Biochemist: The target is a PIN domain-containing protein from Moraxella: MNKSCFFDSNILIYAMSDDYPKNQIAQELLNTHHVVISTQVINEFCNVMIKKRYVDFDKLTYIISAFANDYDILTVDTKLAIHALNIKAKYHYSYWDSLMIACALQSNTPILYSEDMHHNHIIENKLTIINPFYKENP

The starting binder is a nanobody, numbered sequentially along its chain: QVQLVEYGGGSVQAGGYLRLSCVASGSTFSFLTMGWYRQAPGKERELVASINILGFTNYADSVKGRFTISRDNAKNTVYLQMNSLKPEDTAVYYCAARELLDLDYDYWGQGTQVTVSS

Computed backbone of the complex, before any changes:
């Protein structure tokens, strides 16, 4: 049974990239879990793909449609934005990272996979932030 | 359903070059991840190179800097340019394709032999 996990936009970006070995790690994670993301993740993905010199919009549309068909997507609304402000005040992440955390909490996923936040940080005794690329001291 | 046919295999001396091509049937080629695999006698099939829907590539360490994968969506064709060939590159080379979110390759060509003599 695949575990439901929340994924930061960078995991999807790595999965579509040539950045070895992070691309393979990301691909494996996305294929071995029930994937939950938010509309924030979709927007960040699109922005990065457009900025990084890929402008084939029919392919980008196809990719976003595939995400929508296969993944659970949480829509960011005003309640989540307010919750993000509370998370920011308590845990001192950036607003955008706090919104990602608020969405992961709302989705009732036990894990948020993210490269950019504190590895193993436990939020509200409900959510563990995991950097899947984290390497312990060599 | 996608059918794949490889071309361009043959025999070459070490240090030489070959260009493989793989022609796909079907209107969905541009939305598939394409890959080249190889299998040497007595060894397991291994990924050589892949190229996804966005044109991002991945290479086995053993071929980096020597092999280049590319695609031409107008011709439904994927290429493998193989330079600085070594005897250890001798294998049957297979073209393969998979859907965007799949890990596994579902469509396979018949394979083409590449032989590199010392």
């Amino acid at each position: 049974m695949n575990k439901s996990c929340f994924f930061d936009s960078n995991i999807l970006i790595y999965a579509m990239s040539d950045d070895y070995p992070k691309n393979q790690i990301a691909q494996e994670l996305l294929n071995t879990h029930h994937v939950v993301i938010s509309t924030q993740v979709i927007n960040e993905f699109c922005n990065v793909m457009i900025k990084k010199r890929y402008v084939d919009f029919d392919k980008l549309t196809y990719i976003i449609s595939a995400f929508a068909n296969d993944y659970d997507i949480l829509t960011v609304d005003t309640k989540l934005a307010i919750h993000a402000l509370n998370i920011k005040a308590k845990y001192h992440y950036s607003y955008w990272d706090s919104l990602m955390i608020a969405c992961a909490l709302q989705s009732n996923t036990p894990i948020l996979y993210s490269e950019d936040m504190h590895h193993n940080h436990i939020i509200e005794n409900k959510l563990t932030i995991i950097n899947p690329f984290y390497k312990e001291n060599p | 359903q996608v059918q794949l046919v490889e071309y361009g295999g043959g025999s070459v001396q070490a240090g030489g070059y070959l260009r493989l091509s793989c022609v796909a049937s079907g209107s969905t080629f541009s939305f598939l991840t394409m890959g080249w695999y190889r299998q040497a006698p007595g060894k397991e099939r291994e990924l050589v190179a892949s190229i996804n829907i966005l044109g991002f590539t991945n290479y086995a360490d053993s071929v980096k800097g020597r092999f280049t994968i590319s695609r031409d969506n107008a011709k439904n064709t994927v290429y493998l340019q193989m330079n600085s060939l070594k005897p250890e590159d001798t294998a049957v080379y297979y073209c393969a394709a998979r859907e965007l979110l799949d890990l596994d390759y579902d469509y396979w060509g018949q394979g083409t032999q590449v032989t590199v003599s010392s």

Structural biologist: Every structure and binding effect here is a computational prediction, not an experimental measurement.

Biochemist: The first round changes the binder by F31I+N58L. Is that an improvement over the starting design?

Structural biologist: No, it's a predicted step backward. In the starting binder, F31 in CDR1 rests against target Y62, while N58 in CDR2 only grazes target Y20 and N23. The variant has no reliable placement, so its contacts are unknown. Losing the aromatic ring could hurt, as could putting leucine beside a polar patch. The starting design remains the incumbent.

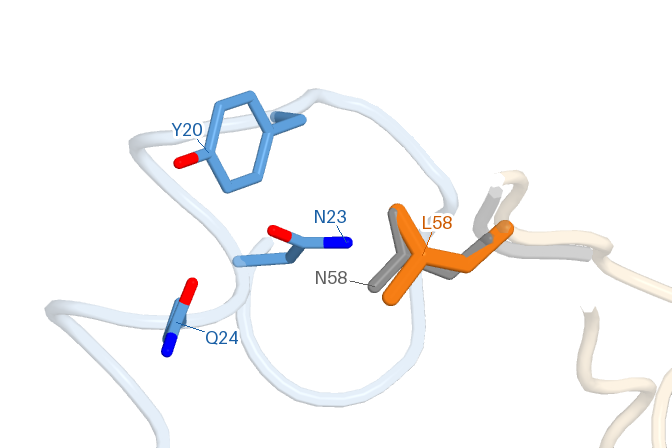
N58L is shown near target Y20, N23 and Q24, with the old side chain gray, the new one orange and target residues blue. Throughout, dashed lines are the polar contacts of just the one model drawn; only those that persist from model to model count as bonds in the text.

Biochemist: Will the target be bound less tightly after N58Q+L103A?

Structural biologist: No, more tightly, by prediction, so this becomes the incumbent. Q58 brushes target N23, Q24 and Q27. In CDR3, L103 lies against target Q27 and N31, whereas alanine keeps only N31. Binder E99 also gains a hydrogen bond to target Y62. A longer amide and less hydrophobic bulk may suit this polar helix, but I can't separate their effects.

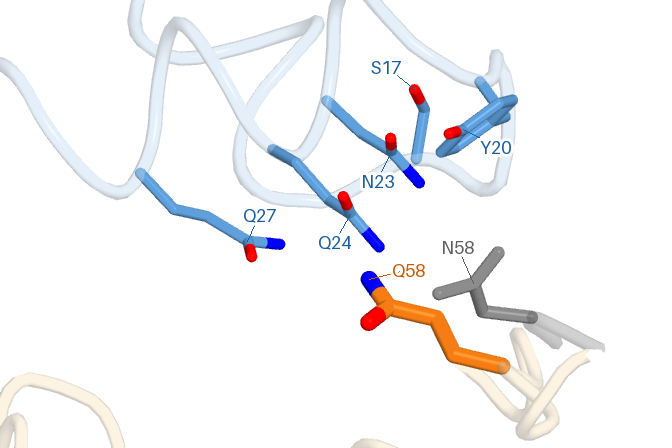
N58Q is shown with target Y20, N23, Q24 and Q27.

Biochemist: F31Y+Q58R: keep or toss, binding-wise?

Structural biologist: Toss; predicted binding worsens. The incumbent's F31 sits against target K59 and Y62, and its Q58 lies at the edge of the target's amide patch. The variant can't be placed with confidence. Arginine may be too long or its charge unwelcome there, though this round alone can't clear the tyrosine.

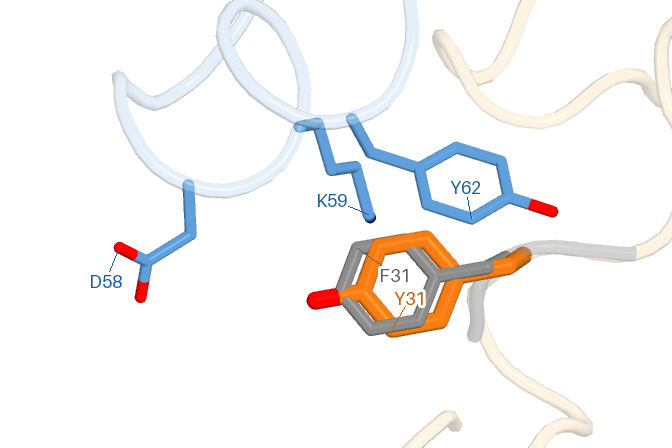
F31Y is shown with target D58, K59 and Y62.

Biochemist: Should F31Y+T57S bind worse than the incumbent?

Structural biologist: No, it's expected to bind better, and both changes carry forward. Y31 keeps the ring's contacts with target K59 and Y62, and S57 in CDR2, like threonine, just skims target D18. Elsewhere, binder Q58 settles against target N23, and framework D61 gains a hydrogen bond to target Y20. Neither change earns sole credit, but tyrosine looks acceptable, which casts suspicion on Q58R in the previous round.

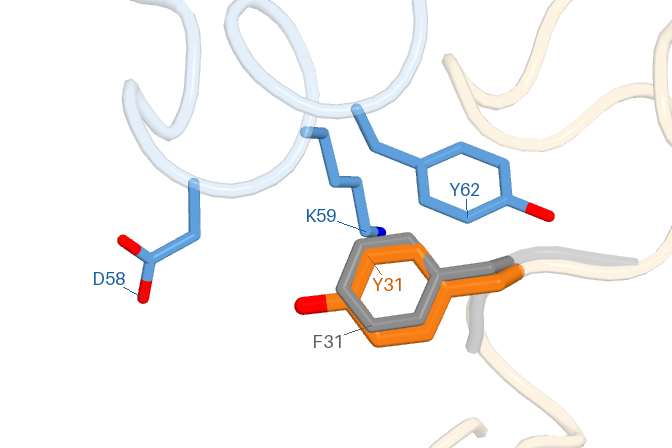
F31Y is shown beside target D58, K59 and Y62.

Biochemist: Is L100F+L101Y an improvement for binding?

Structural biologist: No, it's a large step backward in the prediction. These CDR3 leucines cover a largely hydrophobic surface: L100 meets target M16, Y62 and I63, and L101 meets target A66, F67, D70 and Y71. With both made aromatic, no convincing complex emerges. My inference is that at least one ring is too bulky for its site.

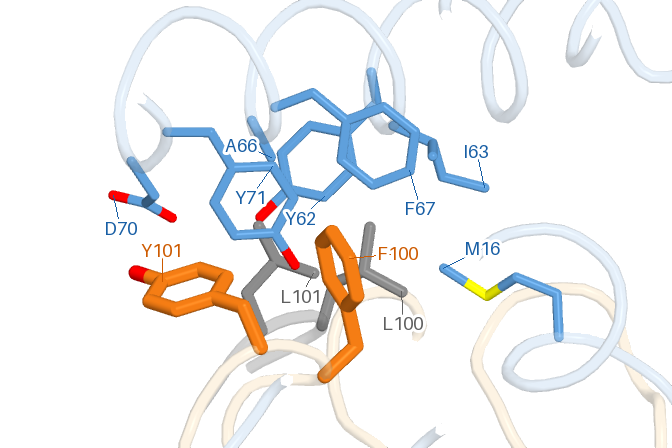
L100F+L101Y is shown with target M16, Y62, I63, A66, F67, D70 and Y71.

Biochemist: Will the target be held less tightly after F56Y+L101V?

Structural biologist: Yes, far less tightly, as modelled. The incumbent's F56, in CDR2, lies on target loop residues S17 and D18. Tyrosine adds a hydroxyl there, while valine shortens the side chain facing target A66, F67, D70 and Y71. Valine may not reach across that patch, but without a dependable structure either change could be responsible.

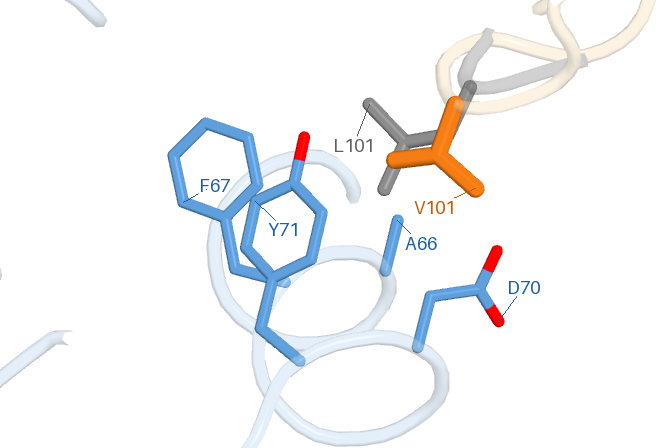
L101V is shown with target A66, F67, D70 and Y71.

Biochemist: N52F: keep or toss?

Structural biologist: Toss; computed binding worsens sharply. N52 in CDR2 hydrogen-bonds to the backbone of target M16. Phenylalanine can't make that bond and needs much more room. The variant's position is unresolved, but this lone change suggests the site depends on a compact polar side chain.

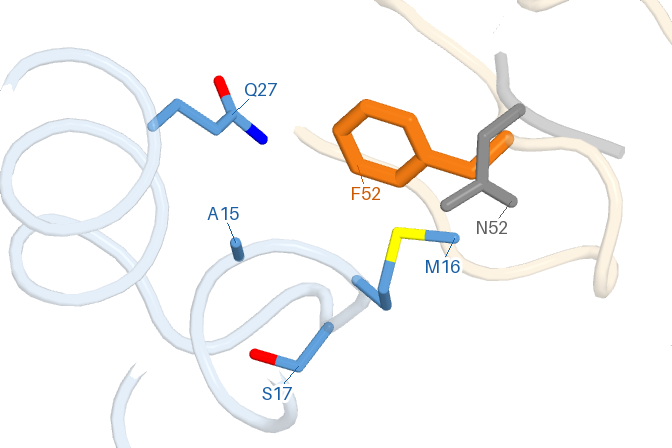
N52F is shown with target A15, M16, S17 and Q27.

Biochemist: In deciding what to keep, should we expect Q58N+A103I to bind worse?

Structural biologist: Yes, it's predicted to be worse than the incumbent. Q58 leans on target N23 and hydrogen-bonds to target Q27, while the shorter asparagine bonds to N23 instead. Isoleucine at 103 contacts target N31, just as alanine does, and binder D61 loses its bond to target Y20. Glutamine's reach may matter, although the added bulk at 103 could contribute.

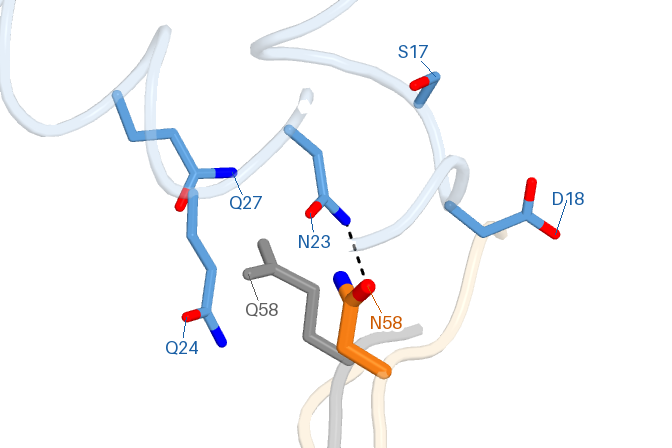
Q58N is shown with target N23, Q24 and Q27.

Biochemist: Does S57V+L101V improve on the incumbent?

Structural biologist: No, it's a major predicted setback, with no trustworthy bound arrangement. S57 hardly meets target D18, whereas L101 is seated against target A66, F67, D70 and Y71. Both pairs containing L101V fare very poorly, which points toward the shorter, beta-branched valine without isolating it.

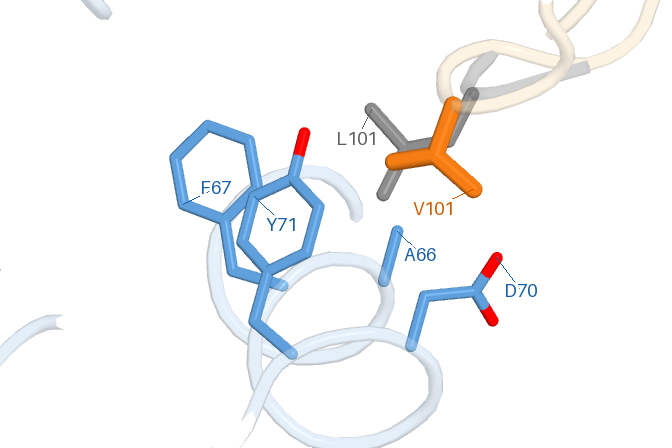
L101V is shown beside target A66, F67, D70 and Y71.

Biochemist: Will binding be looser after Y31H+S57Q?

Structural biologist: Yes, much looser, by prediction. Histidine keeps tyrosine's contact with target Y62 but loses target K59, and Q57 still only grazes target D18. Binder I53 gains packing against target K59 and Y62, but binder Q58 loses its packing on target N23, and binder D61 its bond to target Y20. The smaller ring may cover the helix less well, though these shifts don't fully explain so large a drop.

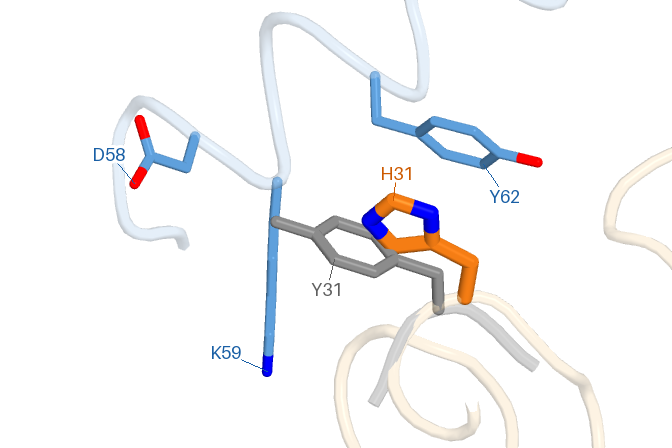
Y31H is shown with target D58, K59 and Y62.

Biochemist: Y31R+L100R: do we keep it or toss it?

Structural biologist: Toss; modelled binding is far worse, and the new contacts are uncertain. Y31 lies against target K59 and Y62, so arginine could bring like charges together. L100 lies against target M16, Y62 and I63, where burying a charge would probably be costly. Either might account for the result.

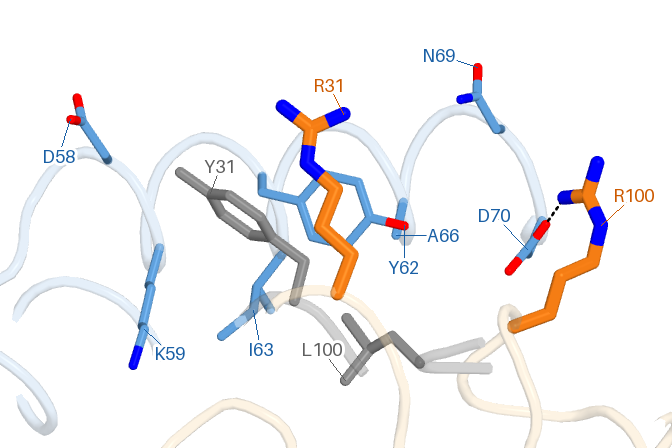
Y31R+L100R is shown with target D58, K59, Y62, I63 and A66.

Biochemist: Should F56K bind the target worse than the incumbent does?

Structural biologist: Yes, far worse, according to the prediction. F56 rests on target S17 and D18. You might imagine lysine pairing with that aspartate, but no credible complex supports it. Perhaps a long, charged side chain is hard to accommodate against this loop.

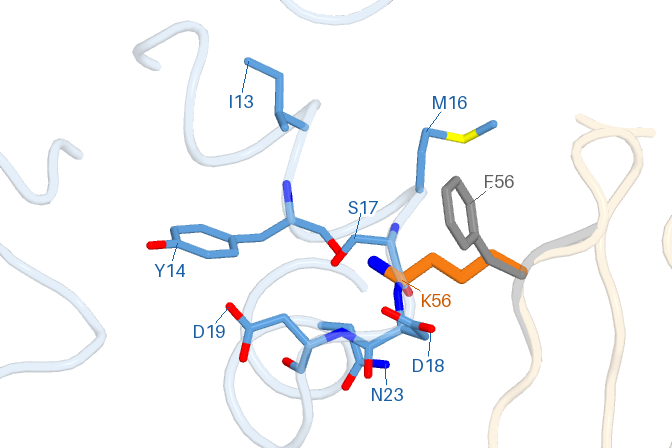
F56K is laid onto the earlier design's pose, near target M16, S17, D18 and D19.

Biochemist: Is F56S an improvement over the incumbent?

Structural biologist: Yes, a predicted improvement, and it's the new incumbent. Serine gives up the ring's packing on target D18, keeps target S17 and adds a hydrogen bond to the backbone of target M16. Binder I53 gains packing on target K59 and Y62, while binder Q58 loses its packing on target N23, and binder D61 its bond to target Y20. So the ring is dispensable, and a small hydroxyl side chain seems to suit this backbone better.

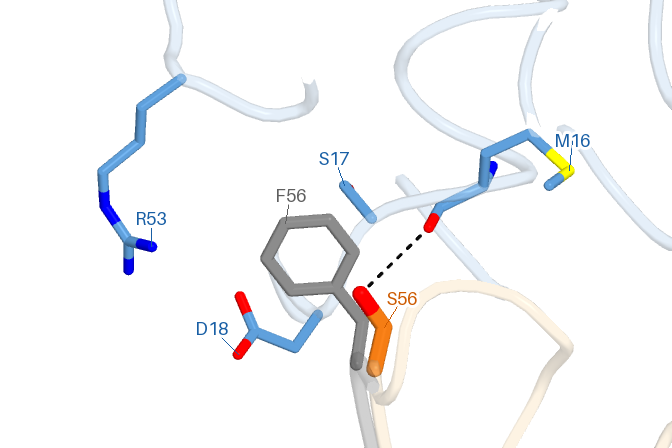
F56S is shown with target M16, S17, D18 and R53.

Biochemist: Will the target be bound less tightly after I53L+L100I?

Structural biologist: No, more tightly, as computed, so both carry forward. In CDR2, L53 retains packing on target K59 and I63, but loses target Y62 and a backbone hydrogen bond to K59. I100 keeps target Y62 and I63 and trades M16 for A66. Binder Q58 regains target N23, while binder L54 loses target M49. Shifting the branch points may fit the helix better, but the contacts alone don't explain the gain.

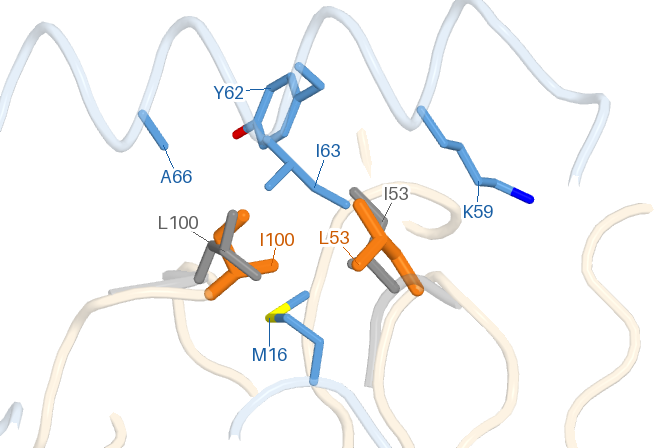
I53L+L100I is shown with target M16, K59, Y62, I63 and A66.

Biochemist: S56F: keep or toss, for binding?

Structural biologist: Toss; predicted binding worsens. Both side chains contact target S17 and D18 in this setting, but phenylalanine lacks serine's hydrogen bond to the backbone of target M16. The reversal supports that bond as the reason serine is favored.

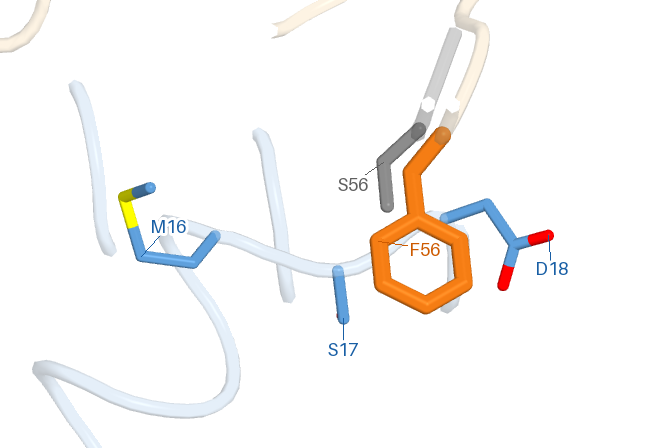
S56F is shown with target M16, S17 and D18.

Biochemist: Would you expect Q58N+L101F to bind worse than the incumbent?

Structural biologist: Yes, it's predicted to be far worse. N58 again bonds to target N23 rather than Q27. F101 keeps target A66 and F67 but loses D70 and Y71. Binder I100 slips from target A66 to M16, and binder S56 loses target D18. Binder L53 gains target Y62, and the backbone of binder S57 bonds to target D18, apparently without compensating. The ring may displace CDR3, though Q58N could share the blame.

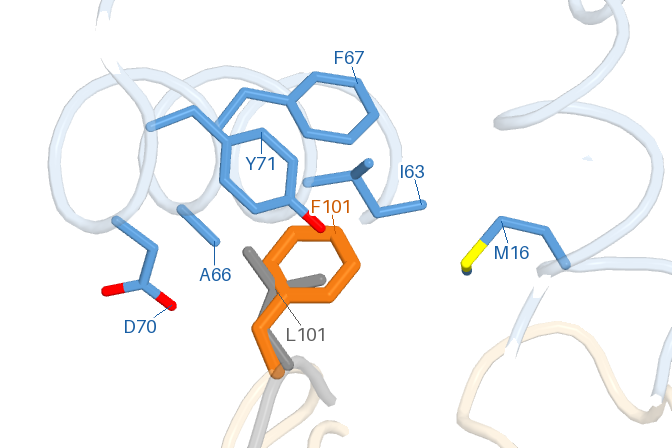
L101F is shown with target A66, F67, D70 and Y71.

Biochemist: Is Y31Q an improvement for binding?

Structural biologist: No, it's a step backward in the prediction. Glutamine still meets target Y62 but loses tyrosine's contact with target K59, while binder L53 picks up target Y62. A broad ring probably spans the lysine's hydrocarbon stem and the neighboring aromatic better than a flexible amide does.

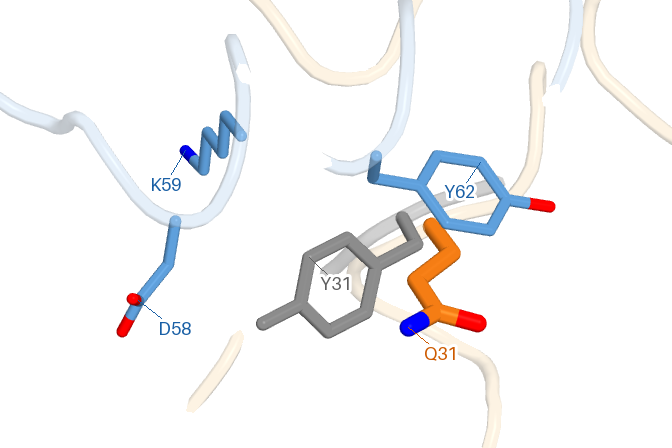
Y31Q is shown with target D58, K59 and Y62.

Biochemist: Which design comes out best overall?

Structural biologist: The incumbent, carrying F31Y+I53L+F56S+T57S+N58Q+L100I+L103A. It's predicted to bind far better than the start, and its interface is modelled with confidence. Its sequence is: QVQLVEYGGGSVQAGGYLRLSCVASGSTFSYLTMGWYRQAPGKERELVASINLLGSSQYADSVKGRFTISRDNAKNTVYLQMNSLKPEDTAVYYCAAREILDADYDYWGQGTQVTVSS

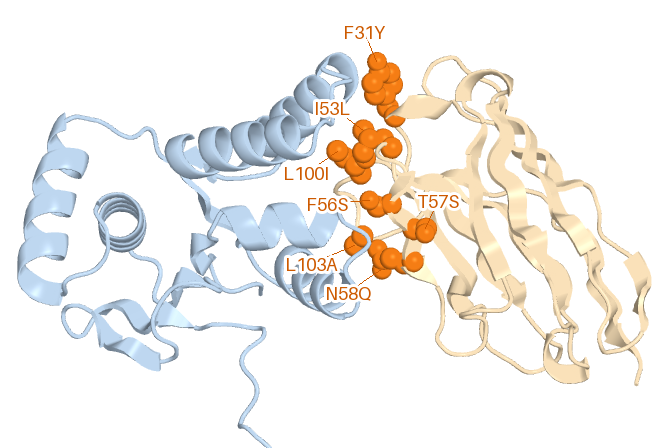
The final complex is shown with the target pale blue, the binder pale orange and side chains that differ from the start as orange spheres.

Biochemist: So what does this target want from a binder?

Structural biologist: Along the target helix bearing K59, Y62, I63 and A66, the predictions favor closely fitted hydrophobic groups: a six-membered aromatic ring at binder 31, leucine at 53 together with isoleucine at 100, and leucine at 101. Binder L54, never varied, bridges target M16 and I63.

At the backbone of target M16, they favor small hydrogen-bonding side chains, binder N52 and S56, both supported by single changes. Toward target N23, Q27 and N31, they favor binder Q58 with a small A103, though that evidence comes from paired changes. Binder E99 bonds to target Y62, and framework D61 and K64 meet target Y20, but none is tested directly. Nor is binder D102, which sits near the like charge of target D70.

The predictions argue against phenylalanine at binder 52, phenylalanine or lysine at 56, and glutamine at 31. With less certainty about the individual culprit, they also disfavor arginine at 31, 58 or 100, aromatic rings at 100 or 101, and shorter side chains at 58 or 101.